Mutating a nanobody against LolB

The target is the outer-membrane lipoprotein LolB from Halorhodospira halophila.

Target sequence: CALLVPEDEREAQYEAFLEERAELRDWSVAGRAALRAEGEAVSLSLRWEQRGEVYTINLSGPFGAGAVRIEGQPGRVTLRDGAGQSATAQSPEELLAAQTGHQLPVTALRDWIVGRPADGLEVDELSLDRVGRPDRLEQAGWRVDFQGWTDVDGVDLPSRVDLTRGSTQMRVALSGWSRSDD

Starting nanobody, numbered sequentially along the chain: EVQLVESGGGLVQAGGSLRLSCAASGFTEGIHHMGWYRQAPGKQRVVVASIFGGSITYYPDSVKGRFTISRDNAKNTVYLQMNSLKPEDTAVYYCAKHAGFFGDGRFHWGQGTQVTVSS

Computed backbone of the complex, before any changes:
């Protein structure tokens, strides 16, 4: 006979899922992001390297055009172009608002991209798939849909994350995950 | 080819106002995603106002309510109205095109204009 997974078992699986990634502070990932906002659409290649509280995000347009590098740490984030010119802000949200006019939740995305709710934000909705991983998450007015997962040395990490807030849509496809064993 | 030329800087007493202008040339597609930045001696260059398509603007908290960015597309000119100036606003002010995702990915900077606010 087939056994249906009980709801309390999925919640226990979710708690274990969260504990597993609570210690994930060092990682890197490559991928693509498609942003659609009112009147604008862009597709970017990305490489994100996270080392504790410090991170580097390299972004480029089609065929490498318009490459920029975001370097962040608590209280200071710098965007640097290919010629070495830069602009600095206190948060990645401030930096992107100042540089693009878009209110993108980069600090929260750091948590969402590894499959967990963003720390310090109220969870307005959370649904789980059949094995206790997030399926849909709502925080700070964003709907986050986890559309795929991949196994990375025994840890499930997202392969596709879709974000929606109003007319803004961002689709992130991720590959090439690397985790530090330390 | 691309040039940004700032003007309107000078010496002003605290509580006063200045209006900066930035004349842009060499842009074939108009002036999009522009900003004003400032740099005090020994400090990093930081944004004080940005303007984007439509009426979308950005201001950091340190200047919000005191500074206003505007644009005249017919003249290819961006303005910064600075009111209620404080000594901590003393800096070289730069007009810039942002290195955002929707352009060539490069900053374009003017030469800067000095603003000095005396107490």
């Amino acid at each position: 006979c087939a056994l249906l997974v009980p709801e309390d078992e999925r919640e226990a699986q979710y708690e274990a899922f969260l504990e597993e990634r609570a210690e994930l502070r060092d990682w890197s990932v490559a991928g693509r992001a498609a942003l659609r906002a009112e009147g604008e659409a862009v597709s970017l290649s990305l490489r994100w390297e996270q080392r504790g509280e410090v991170y580097t995000i390299n972004l480029s347009g089609p065929f490498g055009a318009g490459a920029v590098r975001i370097e962040g740490q608590p209280g200071r984030v710098t965007l640097r172009d290919g010629a070495g010119q830069s602009a600095t802000a206190q948060s990645p949200e401030e930096l992107l608002a100042a540089q693009t006019g878009h209110q993108l939740p980069v600090t929260a995305l750091r948590d969402w991209i590894v499959g967990r709710p963003a720390d310090g934000l109220e969870v307005d909705e959370l649904s789980l798939d059949r094995v206790g991983r997030p399926d849909r998450l709502e925080q700070a007015g964003w709907r986050v849909d986890f559309q795929g997962w991949t196994d990375v040395d025994g840890v499930d990490l997202p392969s596709r994350v879709d974000l929606t807030r109003g007319s803004t849509q961002m689709r992130v496809a991720l590959s090439g995950w690397s985790r530090s064993d330390d | 080819e691309v040039q940004l030329v700032e003007s309107g800087g000078g010496l002003v007493q605290a509580g006063g106002s200045l209006r900066l202008s930035c004349a842009a040339s060499g842009f074939t597609e108009g002036i999009h995603h522009m900003g004003w930045y400032r740099q005090a001696p020994g400090k990093q260059r930081v944004v004080v106002a940005s303007i984007f398509g439509g009426s979308i603007t950005y201001y950091p908290d340190s200047v919000k309510g005191r500074f206003t960015i505007s644009r005249d597309n017919a003249k290819n000119t961006v303005y910064l109205q600075m009111n209620s100036l404080k000594p901590e606003d003393t800096a070289v002010y730069y007009c810039a095109k942002h290195a955002g995702f929707f352009g060539d990915g490069r900053f374009h900077w003017g030469q800067g204009t000095q603003v000095t606010v005396s107490s």

Every structure here is computed, and every verdict on binding comes from a prediction rather than a measurement.

Does F101->L improve recognition of the target? The binder's F101, in CDR3, rests against target L44, L59, V68 and T100. No, predicted recognition is about the same, and the starting design remains the baseline. Leucine keeps target L44 and L59, so a smaller hydrophobic side chain seems sufficient.

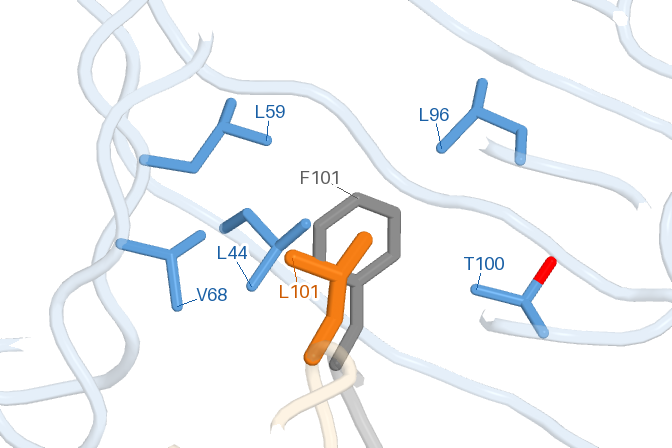
F101->L, with the old side chain in gray, the new one in orange and target L44, L59, V68, L96 and T100 in blue. These views use one predicted model apiece and draw its polar contacts as dashes; the discussion ignores those that don't recur across predictions.

Gain, loss or no change from R106->F? This CDR3 arginine lies against target D81, G82 and A83. A large predicted loss, so the baseline stays. The mutant cannot be placed reliably on the target, leaving no contacts to explain the result.

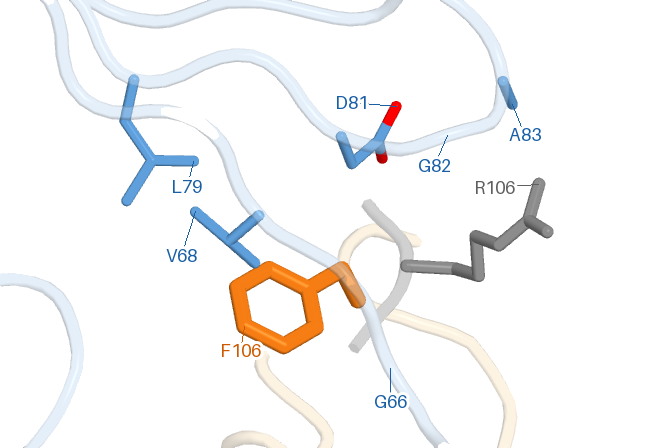
R106->F near target D81, G82 and A83.

Would you expect H33->Y to improve, impair or maintain binding? The binder's H33, in CDR1, only grazes target E40. It is predicted to impair binding severely and is not kept. No trustworthy bound structure emerges, so the cause is unclear.

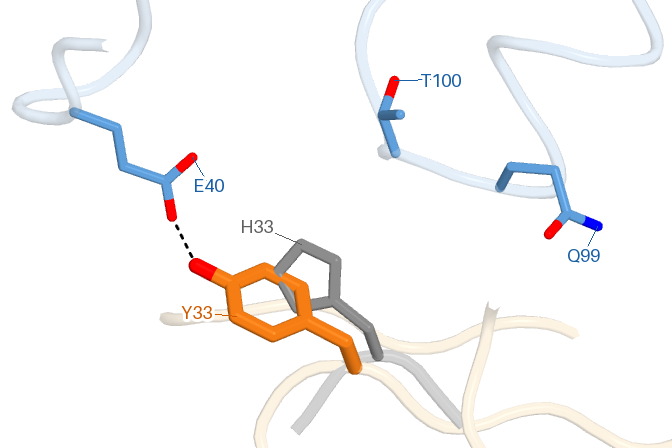
H33->Y near target E40, Q99 and T100.

Could F52->T + G105->Y give the binder a tighter hold? F52 in CDR2 covers target A98 through G101, while G105 in CDR3 brushes target G66, A67, V68 and D81. No, the modelled hold is looser, and both are dropped. Tyrosine reaches target L44, G61 and G66, but threonine hardly meets the target. Losing the ring at 52 may be responsible, though the pair does not separate the effects.

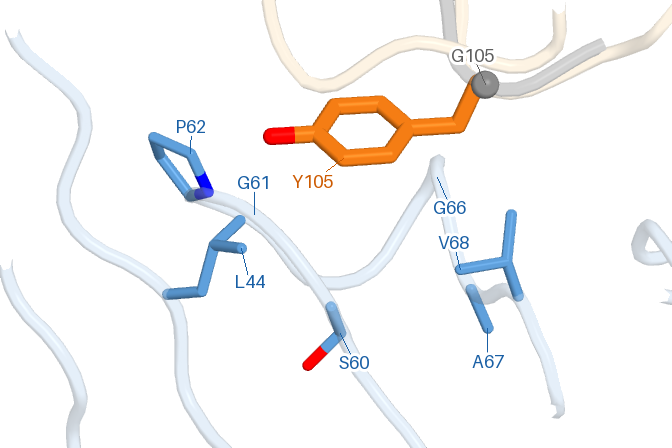
G105->Y near target L44, G61 and G66.

Is it true that I56->H + H98->I would impair recognition? I56 in CDR2 skims target G101, and H98 in CDR3 hydrogen-bonds to target Q99 and the A98 backbone. Not true; predicted recognition stays steady, and the baseline is unchanged. Isoleucine still touches target Q99 but loses both bonds, while the new histidine bonds to the target's G101 backbone. Gains and losses may cancel.

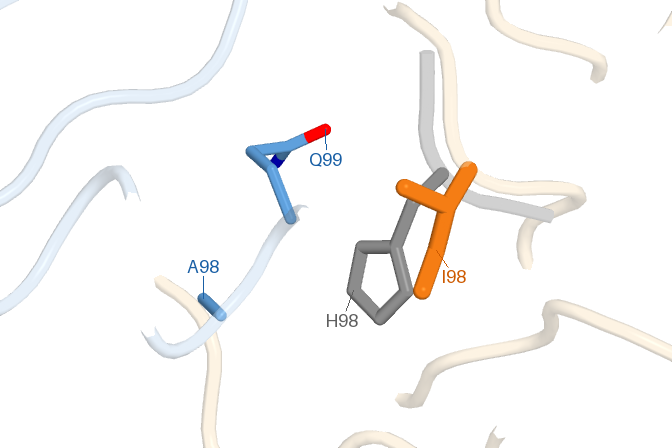
H98->I near target A98 and Q99.

Does F52->S confer improved recognition? The binder's ring here spans target A98, Q99, T100 and G101. No, predicted recognition probably worsens, so phenylalanine stays. Serine scarcely reaches target G101, and binder S50 and Y58 lose their contacts with target A98. The ring may help seat its CDR2 neighbours as well as covering the target itself.

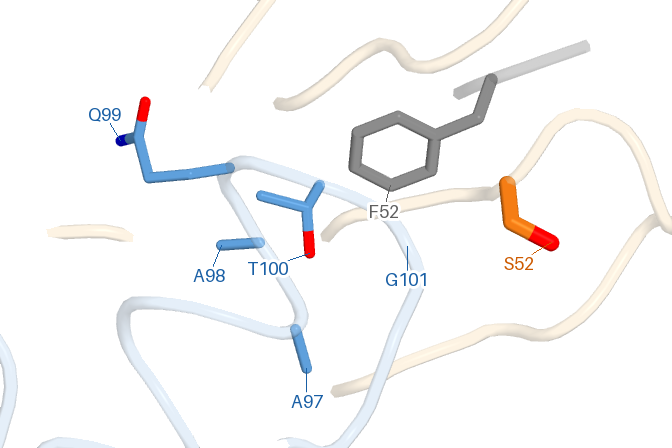
F52->S near target A97 through G101.

Gain, loss or no change from H33->Y + I56->R? Binder H33 and I56 make only glancing contact with target E40 and G101, respectively. A predicted gain, and this mutant becomes the baseline. Tyrosine hydrogen-bonds to target E40. Arginine forms a salt bridge with the same glutamate, lies against target E38 and bonds to the target's G101 backbone. Since H33->Y alone fares badly, positive charge beside these acidic residues likely makes the difference.

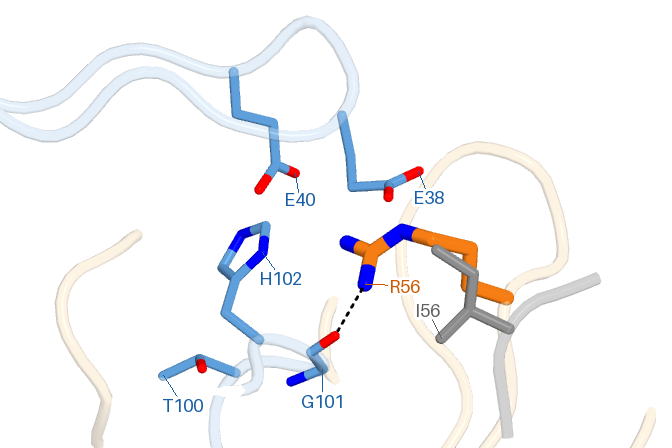
I56->R near target E38, E40 and G101.

Is F52->N likely to improve, impair or maintain binding? In the new baseline, binder F52 still covers target A98 through G101. It is predicted to impair binding and is set aside. Asparagine hydrogen-bonds to target E40, but binder R56 loses its salt bridge there. As with threonine and serine, a small polar group seems a poor substitute for the ring's broad surface.

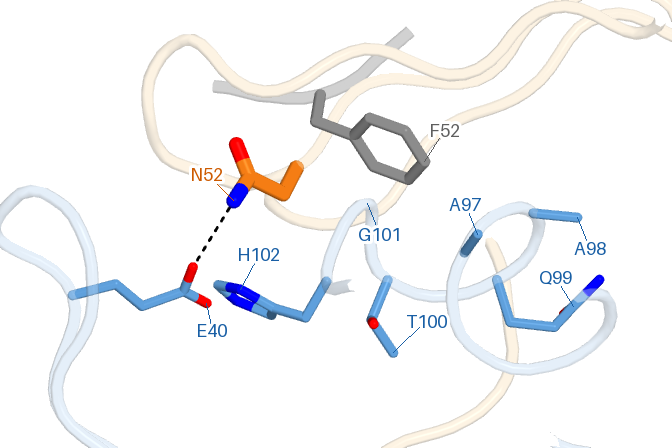
F52->N near target E40 and A97 through H102.

Could Y33->T tighten the hold on the target? Binder Y33 hydrogen-bonds to target E40. No, the computed hold stays similar, and tyrosine is retained. Threonine only brushes target Q99, and binder R56 loses its salt bridge, while the framework gains contacts with target Q85 and T88. Tyrosine appears dispensable, perhaps because those contacts compensate.

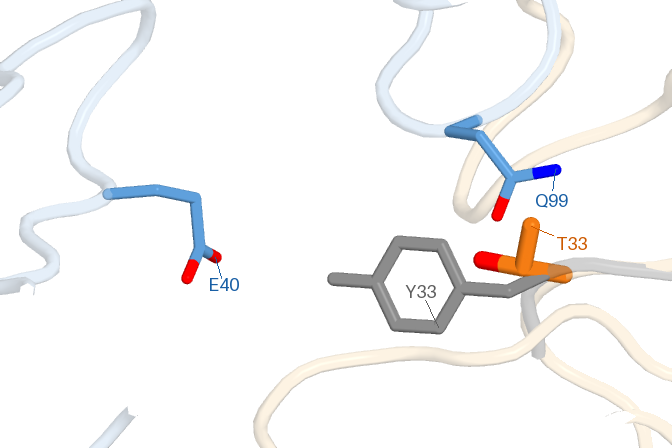
Y33->T near target E40 and Q99.

G53->R would impair recognition: true or false? This CDR2 glycine has no consistent contact with the target. False; predicted recognition improves, and R53 joins the baseline. The arginine lies against target E40 and forms a salt bridge with it, suggesting that this acidic region welcomes a second positive charge.

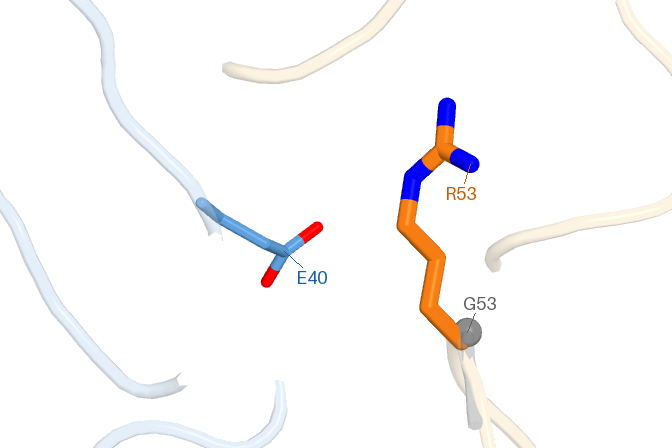
G53->R near target E40.

Does Y58->F + R106->Y improve recognition? Y58 in CDR2 sits on target A97 and A98, and binder R106 on target D81 and A83. No, predicted recognition worsens slightly, and neither is kept. Both rings preserve those contacts, with phenylalanine adding target E94 and tyrosine target G82, but binder R53 loses its salt bridge. Removing positive charge near target D81 may contribute, as it might in R106->F, though either mutation could be responsible.

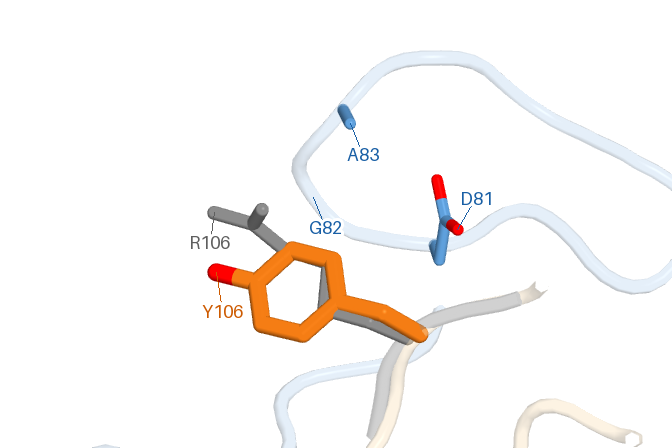
R106->Y near target D81, G82 and A83.

Gain, loss or no change from A99->L? This CDR3 alanine lightly touches target V68, L79, D81 and Q99. Essentially no change is predicted, so alanine stays. Leucine settles against target V68 and L79, and its backbone bonds to target Q99. The loss of binder R56's salt bridge and a hydrogen bond from binder H98 may offset the added packing.

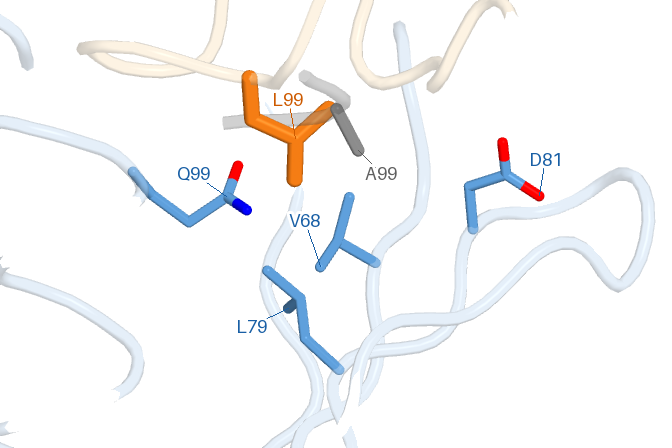
A99->L near target V68, L79, D81 and Q99.

Would you estimate that S50->I improves, impairs or maintains binding? S50 in CDR2 hydrogen-bonds to the backbone of target A98. Predicted binding is greatly impaired, and serine stays. Isoleucine touches that alanine but cannot replace the bond. The binder shifts on the target, and its Y33 and Y37 lose hydrogen bonds too. A bulky, branched side chain probably fits poorly so close to the target helix.

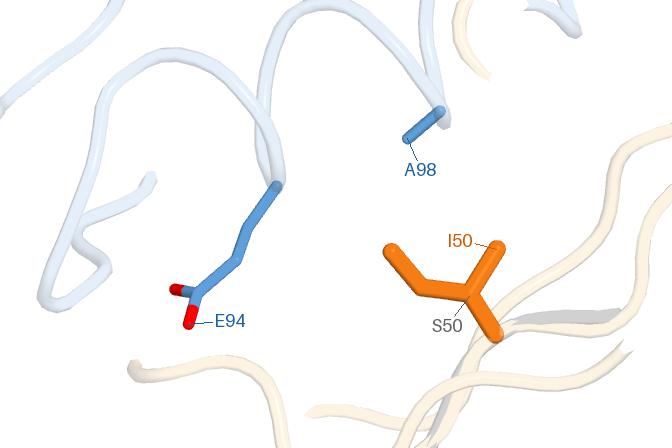
S50->I near target E94 and A98, with the old binder laid onto the new pose.

Could G105->N give a tighter hold? Binder G105 sits just within reach of target G66, A67, V68 and D81. No, the modelled hold is similar, and glycine remains. Asparagine bonds to the target's G66 backbone while binder R53 loses its salt bridge, possibly an even trade.

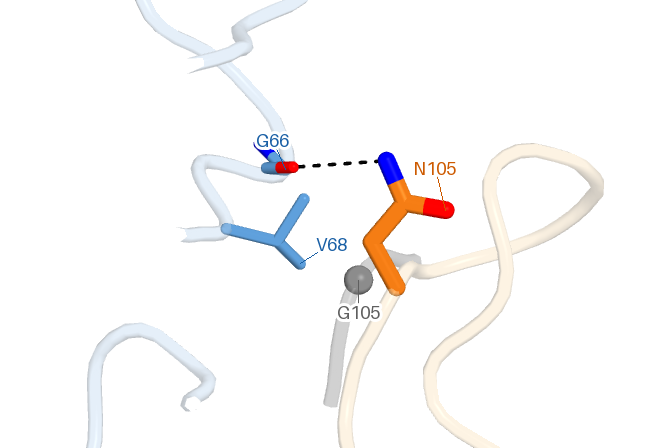
G105->N near target G66 and V68.

Is it true that F107->N would impair recognition? F107 in CDR3 nestles among target L79, D81, Q85, S86, A87 and Q99, with a backbone hydrogen bond to D81. True, predicted recognition falls sharply, and the baseline stands. Asparagine keeps only the contact and backbone bond with target D81. Since that bond survives, the ring's broad packing is probably what matters.

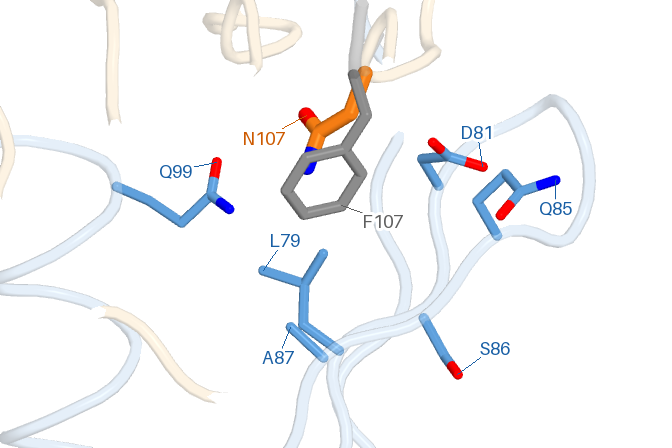
F107->N near target L79, D81, Q85, S86, A87 and Q99.

Does F101->L improve recognition on the current baseline? Binder F101 now rests against target L44, L59, L96 and T100. Yes, predicted recognition improves, and the mutation is kept. Leucine holds on to target L44, L96 and T100, and the backbones of binder A99 and G100 gain hydrogen bonds to target Q99. The smaller side chain may let the loop settle closer. The same mutation is neutral in the starting design, so its benefit appears to depend on the mutations adopted since.

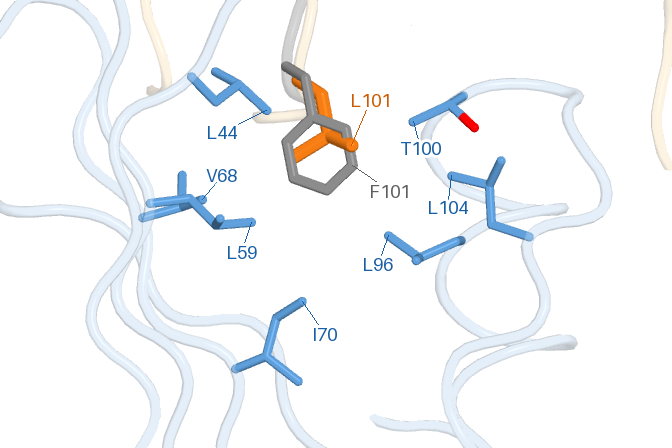
F101->L near target L44, L59, L96 and T100.

The best design overall carries H33->Y + G53->R + I56->R + F101->L and is predicted to bind far better than the start.

Final sequence: EVQLVESGGGLVQAGGSLRLSCAASGFTEGIHYMGWYRQAPGKQRVVVASIFRGSRTYYPDSVKGRFTISRDNAKNTVYLQMNSLKPEDTAVYYCAKHAGLFGDGRFHWGQGTQVTVSS

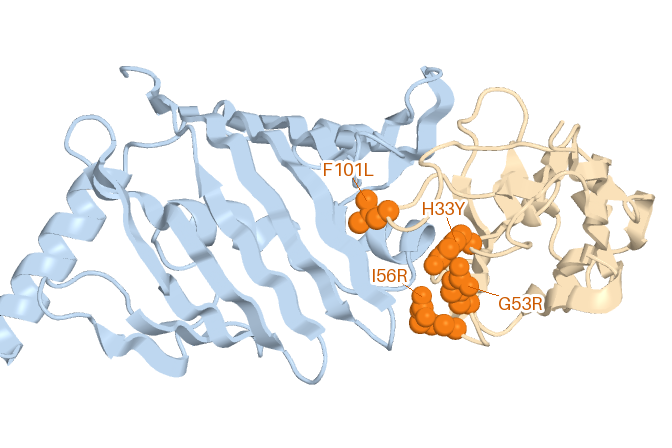
The whole final complex, with the target in pale blue, the binder in pale orange and side chains that differ from the start as orange spheres.

The predictions favor a binder with two aromatic anchors: F52 over target A98 through G101, and F107 against the target strands around L79 and A87. They also favor a small hydrogen-bonding side chain at binder position 50, facing the target's A98 backbone, and a hydrophobic one at 101, where leucine does best once the other mutations are present. Binder Y37, H98 and W109 add modelled hydrogen bonds, though none is tested alone.

Positive charge is favored at binder positions 53 and 56, near target E40, although R53's salt bridge comes and goes and is not a steady contact in the final model. Arginine is also the preferred residue tried at binder 106, beside target D81. Binder positions 99 and 105 tolerate leucine and asparagine, respectively, without predicted benefit, and 33 accepts tyrosine or threonine alongside R56. The changes to avoid in the binder are small polar residues at 52 or 107, a bulky hydrophobic one at 50, phenylalanine at 106, and tyrosine at 33 on its own.